A binder to this bacterial acetyltransferase faces a chemically mixed site: strands and helices that set aromatic and aliphatic side chains among charged groups and exposed backbone. It has to cover the greasy parts without stranding the polar ones. All structures and binding changes here are computed, not measured in the lab.

Target: MKNQNLVIRALDLATDVDKLSDIWLDASLAAHPFIGELRLLEQRQLIEEKYLPNSETWVACIGREPVGFISLIDTFIGGIFVAPDHQEEGIGRRLISYAFDLKGELSLEVYTLNYRAVQFYTTLGFQEVSRRATDDEGLPFENALLRLKS

Starting design, a 91-residue, three-helix minibinder: EDEDEDEDEEERRRRAYREARRFLVRLIARGVSDEELEREVERKRRALERKYERALREGSSERELDAILRLMVALPDVYDIYKFFKKNNHQ

This is the structural model for those sequences.
């Protein structure tokens, strides 16, 4: 990806909601092929009607077309989603960099066994603050809270 | 006028969500269990209810009452958003 006209801007509720929910759905299906599509479709209504309208969301666009977004809870990264056709183009890194410039610090939770994600955030300068076990609907997992400070 | 009132309402709403987000992030930073996180959010919600009731009894301004109510609405929504993203980022 070179010389792309990537612009990051605030979510526009009047025009972005349908496209962002498409990005979320497509990225979720690609990342979790065993999740039932019916479950994801039920969650789509919540994203469109509740979560996007009530979140702090920044949208990455090529031209006028949204291709990814990052949702923040103050300085905490709630989620980062990039359209599958645009993954591995550095859009996630650009979204994180933009959020860091806005907030001055960032944090997030990641599974410690997700070595690819841990390496990605560590390379960006995130450092582990703490760990905790979780007992979610699957196998028990360990999560790390990572923080990026100036 | 009505245009100004709508702007003020939206800004008051956004402020409440920012405050709820700040509360939640500080709580997450403590590294508590998921169960304790849920209890602390509920404890804050109930504290806001008591604060509202006290403010009514003491004749607090409509602006203060509105701010408390908006935070009572924002807090569970922000917590639901956190839970949603956590479940959907689970790997």
């Amino acid at each position: 990806m070179k010389n792309q006209n990537l612009v990051i801007r605030a979510l526009d509720l009047a025009t972005d909601v349908d496209k962002l929910s498409d990005i979320w759905l497509d990225a979720s299906l690609a990342a979790h092929p065993f999740i039932g599509e019916l479950r994801l479709l039920e969650q789509r209504q919540l994203i469109e009607e509740k979560y996007l309208p009530n979140s702090e969301t920044w949208v990455a666009c090529i031209g006028r077309e949204p291709v990814g977004f990052i949702s923040l809870i103050d300085t905490f990264i709630g989620g980062i989603f990039v359209a599958p056709d645009h993954q591995e183009e550095g859009i996630g890194r650009r979204l994180i960099s933009y959020a860091f410039d806005l907030k001055g610090e960032l944090s997030l939770e990641v599974y410690t066994l997700n070595y690819r994600a841990v390496q990605f955030y560590t390379t960006l300068g995130f450092q582990e603050v703490s760990r905790r076990a979780t007992d979610d609907e699957g196998l028990p997992f360990e999560n790390a809270l990572l923080r990026l400070k100036s | 006028e009505d245009e100004d009132e709508d702007e003020d309402e939206e800004e008051r709403r956004r402020r409440a969500y920012r405050e709820a987000r700040r509360f939640l992030v500080r709580l997450i930073a403590r590294g508590v269990s998921d169960e304790e996180l849920e209890r602390e959010v509920e404890r804050k919600r109930r504290a806001l209810e008591r604060k509202y009731e006290r403010a009514l009894r003491e004749g607090s301004s409509e602006r203060e009452l509105d701010a408390i109510l908006r935070l009572m609405v924002a807090l569970p929504d922000v917590y639901d958003i956190y839970k949603f993203f956590k479940k959907n980022n689970h790997q």

With V25S+H90F+Q91N, the binder is predicted to grip the target better. In helix 1, Ser25 trades valine's packing on target Ile73 for a hydrogen bond to Thr75. In the tail, positions 90 and 91 give up target Tyr111 and His32 for glancing contacts. The new hydrogen bond may help, but no edit is isolated. This mutant becomes the working design.

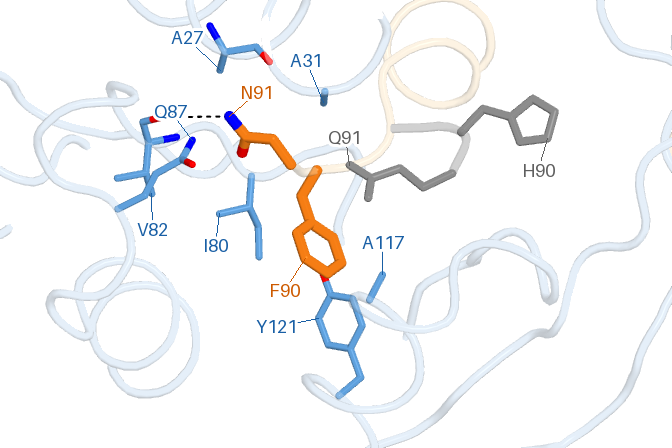
H90F+Q91N near target Ala31, Ile80 and Tyr121, with the old binder overlaid on the new pose, old side chains gray, new ones orange and target residues blue. Throughout, dashed lines are the polar contacts of just the one model drawn; the text goes by what most predictions agree on, which may be fewer bonds.

Re: R13W+R22E+N88F, modelled binding is looser. Trp13 loses arginine's hydrogen bond to target Asn54, and Glu22 puts a negative charge beside target Asp74. These costs plausibly outweigh Phe88's new packing against target Ile35, Leu40 and Gln43. The edits are dropped.

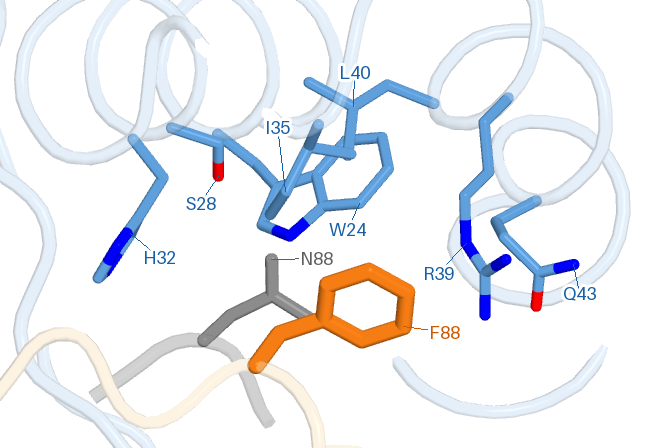
N88F beside target Ile35, Leu40 and Gln43.

Scored R21E+D34N+F84A. Predicted verdict: loss. Position 21 loses its hydrogen bond to the target's Asn54 backbone, and position 34, in helix 2, goes from a salt bridge to a hydrogen bond with target Arg132. In helix 3, Phe84 covers target Trp24, Gln43, Ile47 and Tyr51, whereas alanine reaches only Tyr51. Any of these could hurt, and none is kept.

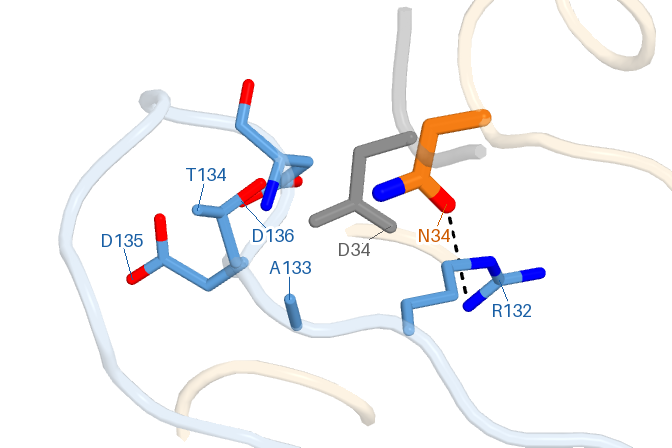
D34N beside target Arg132, Thr134 and Asp136.

With I28L, the binder is expected to grip better. Both isomers lie against target Phe76, and binder Phe85 gains a contact with target Gly79. Leucine branches farther from the backbone, which may suit helix 1 or fit the ring more comfortably. Leu28 joins the working design.

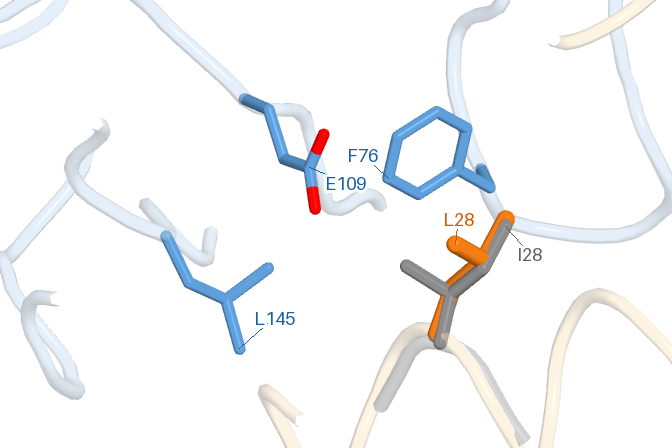
I28L beside target Phe76, Glu109 and Leu145.

Re: R13Q, computed binding is much like the working design's. Glutamine only grazes target Asn54, so arginine's hydrogen bond there seems dispensable. Arg13 stays.

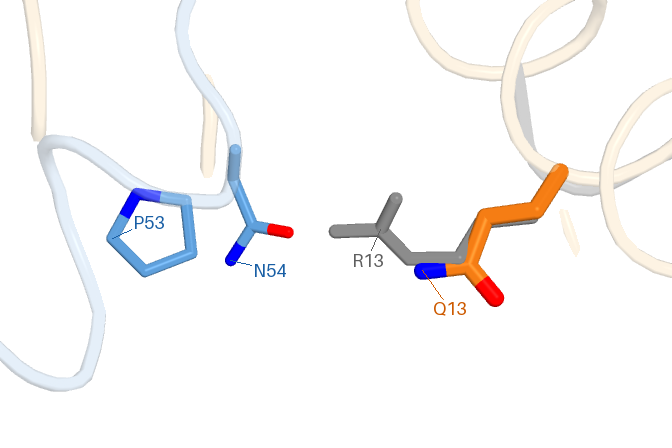
R13Q beside target Pro53 and Asn54.

Scored A29T+D34Y+K86R. Predicted verdict: gain. Thr29 adds packing on target Ser107. Tyr34 gives up a salt bridge but hydrogen-bonds to target Arg132 and Asn143 and rests against Arg132, Asp135 and Asp136. Lys86 sits near the like charge of target Arg132, whereas Arg86 pairs with target Asp136. Broader packing and better charge matching may both contribute, and the tail now also reaches target Ile80. All three edits carry forward.

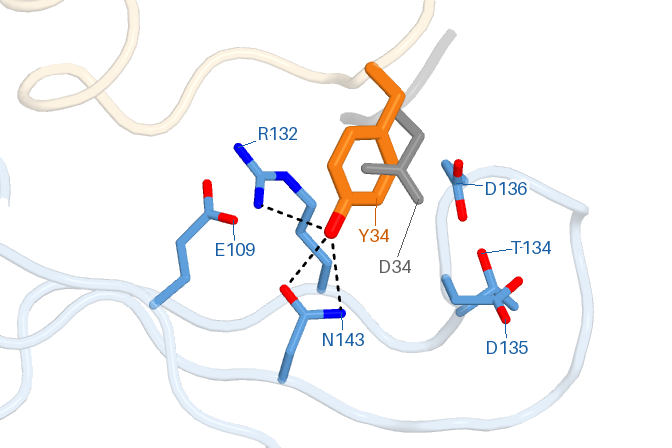
D34Y among target Arg132, Asp135, Asp136 and Asn143.

With R21Q+R86W+F90I, the modelled grip is worse. Gln21 keeps the bond to target Asn54 but leaves Glu56. Trp86 exchanges its salt bridge for packing around target Tyr111. Phe90 nestles among target Ile80, Arg116, Ala117, Phe120 and Tyr121, while Ile90 meets only target Ala31. The new tryptophan contacts apparently cannot cover these losses, and the working design stands.

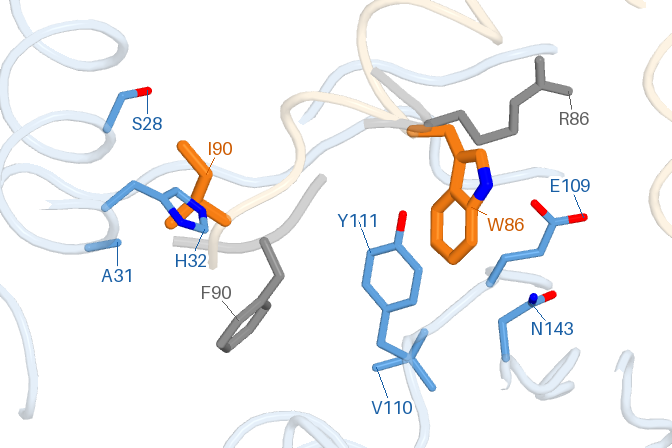
R86W+F90I with target Ala31, Glu109, Tyr111 and Asn143.

Re: L28V+Y34H+N91S, predicted binding is looser. Val28 still meets target Phe76, and His34 still bonds to target Arg132, swapping Asn143 for Glu109. Ser91 retains the backbone pairing but loses hydrogen bonds to target Ser28 and His32. Three smaller side chains may simply fill the interface less well. The mutant is set aside.

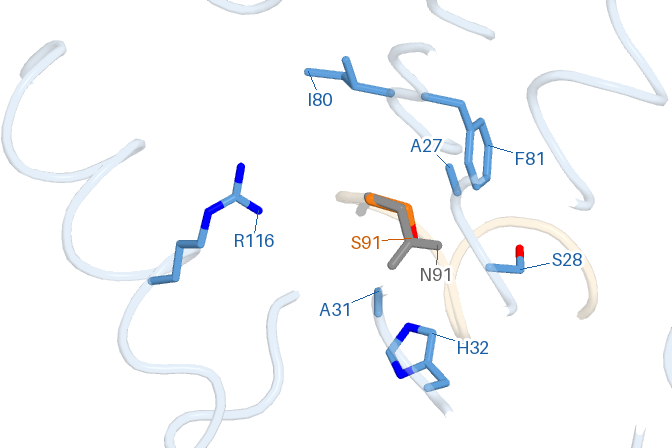
N91S near target Ala27, Ser28, His32 and Phe81.

Scored V32T+D77H+N91K. Predicted verdict: neutral. Thr32 preserves a backbone hydrogen bond to target Arg132, and position 77 remains marginal. Lys91 abandons asparagine's network, including backbone pairing with target Ile80 and Val82, which suggests that network adds little. Nothing carries forward.

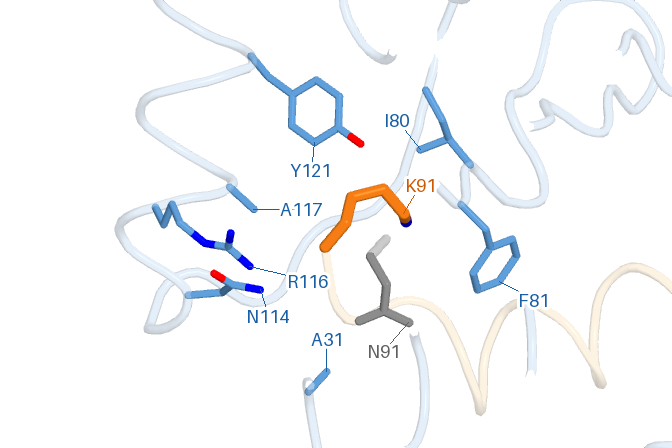
N91K near target Ile80, Asn114, Ala117 and Tyr121.

With R22Y+Y34S+F85H, the computed grip is worse. Tyr22 draws away from target Asp74. Ser34 retains only packing on target Asp136, and His85 adds a hydrogen bond to target Ser71 but offers Phe81 a more polar ring. Losing Tyr34's reach is a plausible cause, though not isolated. These edits are discarded.

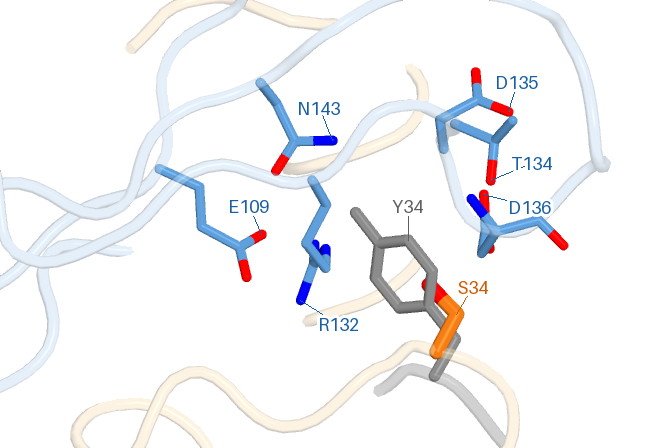
Y34S with target Arg132, Asp136 and Asn143.

Re: K87R, expected binding is about unchanged. Either cation forms a salt bridge with target Asp136, so the two appear interchangeable. Lys87 stays.

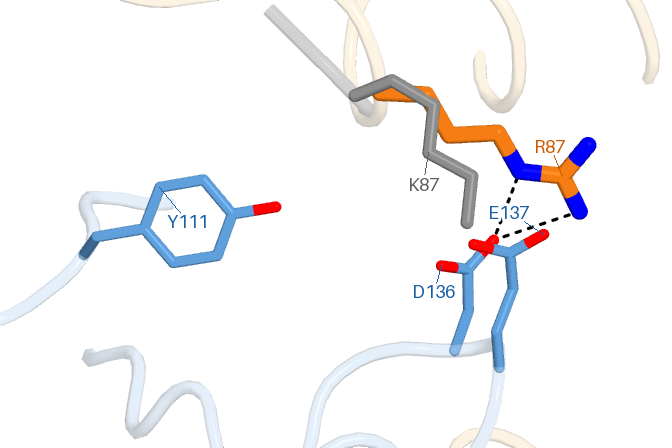
K87R beside target Tyr111, Asp136 and Glu137.

Scored R21L+L28Y+Y34N. Predicted verdict: a large loss. Leu21 cannot make the side-chain hydrogen bond to target Asn54, Tyr28 spreads over target Ile73 and Phe76, and Asn34 loses target Asn143. The pose shifts, and binder Ser25 lets go of target Thr75. Extra bulk at 28 may displace helix 1 just as its other supports weaken. The working design is unchanged.

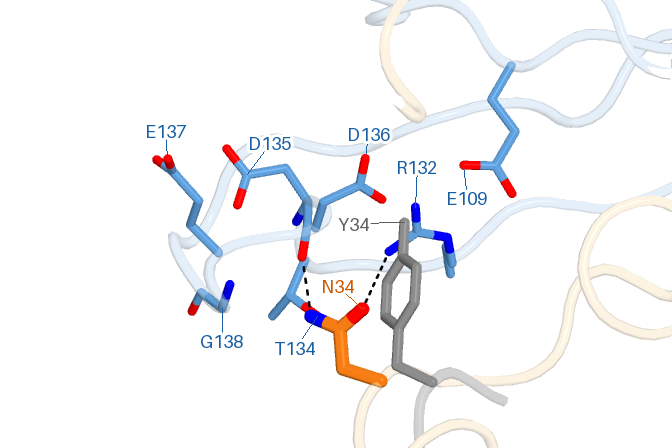
Y34N with target Arg132, Asp135 and Asp136.

With D80E+R86K+F90N, the predicted grip is about the same. Glu80 keeps the salt bridge to target Lys50 and adds packing on Tyr51, while Lys86 finds a new acidic partner in target Glu109. Asn90 leaves the aromatic pocket, so either the other edits compensate or that pocket matters less than it appears to. The edits are not adopted.

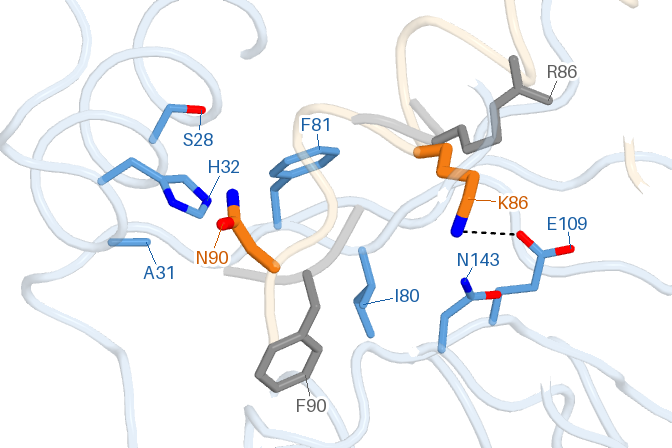
R86K+F90N near target Ala31, His32 and Glu109.

Re: L28Q+Y82F+F90L, modelled binding is far looser. Gln28 bonds to target Glu109 but sets a polar amide against Phe76. Phe82 lacks the hydroxyl through which tyrosine bonds to that same glutamate, and Leu90 only brushes the target around His32. Since Asn90 leaves the pocket without a net loss, the changes at 28 and 82 are the likelier culprits. None is retained.

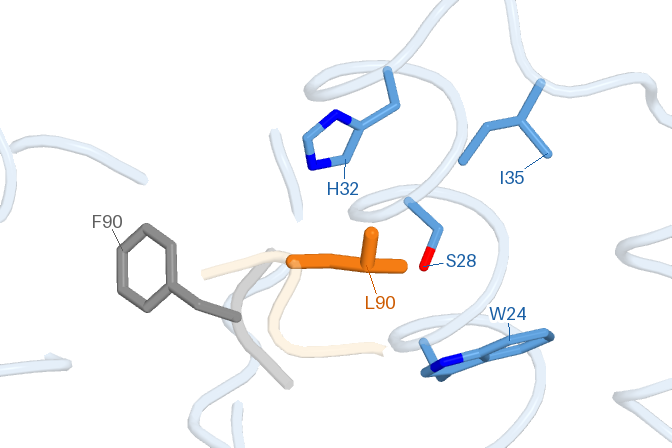
F90L near target Trp24, Ser28 and His32, with the old binder overlaid on the new pose.

Scored S25G+D77N+N91H. Predicted verdict: neutral. Gly25 gives up hydrogen bonds to target Ile73 and Thr75, Asn77 leans on target Lys50, and His91 trades backbone pairing for packing on target Ala31, His32 and Tyr111. The contacts do not clearly explain why the lost bonds cost so little. The working design remains.

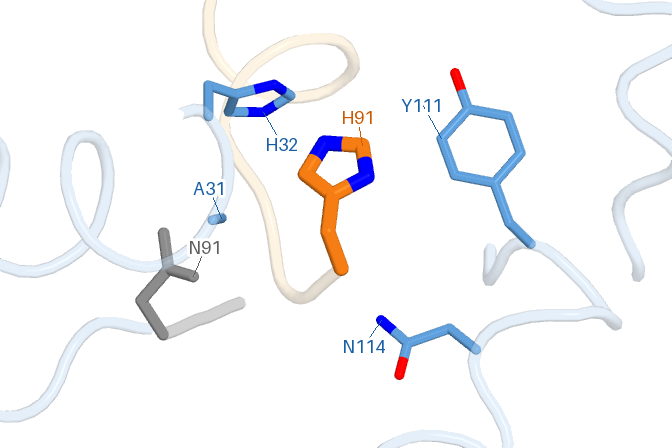
N91H near target Ala31, His32 and Tyr111, with the old binder overlaid on the new pose.

With F85Y+N89V+N91L, the expected grip is about the same. Tyr85 keeps phenylalanine's packing and adds a hydrogen bond to target Ser71. Val89 loses bonds to the backbone of target Ile80 and Glu109. Leu91 takes over target Ala117 and Phe120 from binder Phe90, suggesting that the tail has several comparable arrangements. These edits are left out.

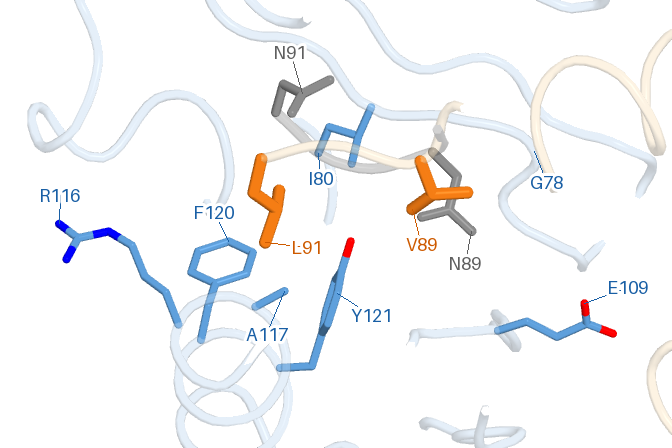
N89V+N91L with target Glu109, Ala117, Phe120 and Tyr121.

Re: R21K+R30M+F90Y, computed binding is looser. Lys21 holds target Asn54 but loses Glu56, and position 30 still only skims target Leu145. Tyr90 moves out to target Ser28 and His32, perhaps because its hydroxyl fits the pocket poorly. Binder Leu24 and Tyr82 also lose their packing on target Ile73, which may matter as much. The mutant is not kept.

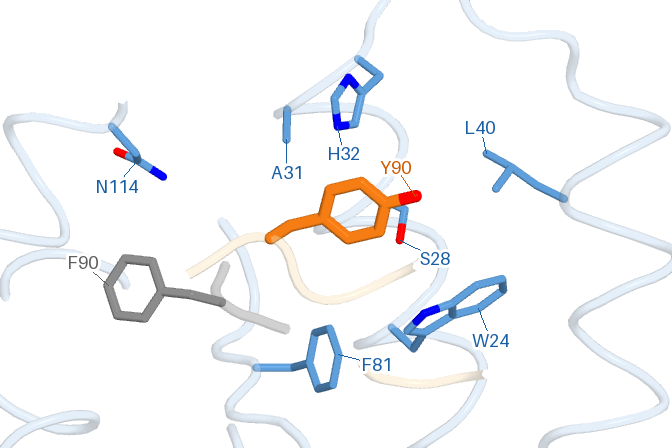
F90Y near target Ser28, His32 and Phe81.

The best design carries V25S+I28L+A29T+D34Y+K86R+H90F+Q91N. It is predicted to bind far better than the start, with a confidently modelled interface.

Final design: EDEDEDEDEEERRRRAYREARRFLSRLLTRGVSYEELEREVERKRRALERKYERALREGSSERELDAILRLMVALPDVYDIYKFFRKNNFN

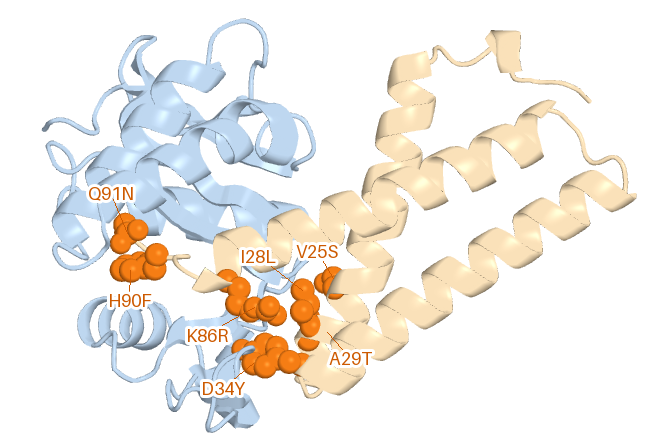
The final complex, with the target pale blue, the binder pale orange and side chains that differ from the start as orange spheres.

The predictions favor a hydrophobic centre over target Ile73 and Phe76, supplied by binder Leu24, Leu28 and Tyr82, whose hydroxyl also reaches target Glu109. Leucine at 28 is the only improvement shown by a lone edit; mutants with a smaller, bulkier or polar residue there all fare worse. Binder rings at 84 and 85 extend the packing toward target Trp24, Tyr51 and Phe81.

Around that centre, the favored set has Arg21 reaching the target's Asn54 backbone, Tyr34 spanning target Arg132 and Asp136, an acid at 80 facing target Lys50, and cations at 86 and 87 near target acids. Every mutant replacing Arg21 or Tyr34 loses predicted binding, though always alongside other edits. Phenylalanine is a reasonable choice at 90, while binder positions 13, 77 and 91 look tolerant. The predictions argue against an acid beside target Asp74, against shrinking the binder's rings at 34 and 84, and against treating every added hydrogen bond as a gain.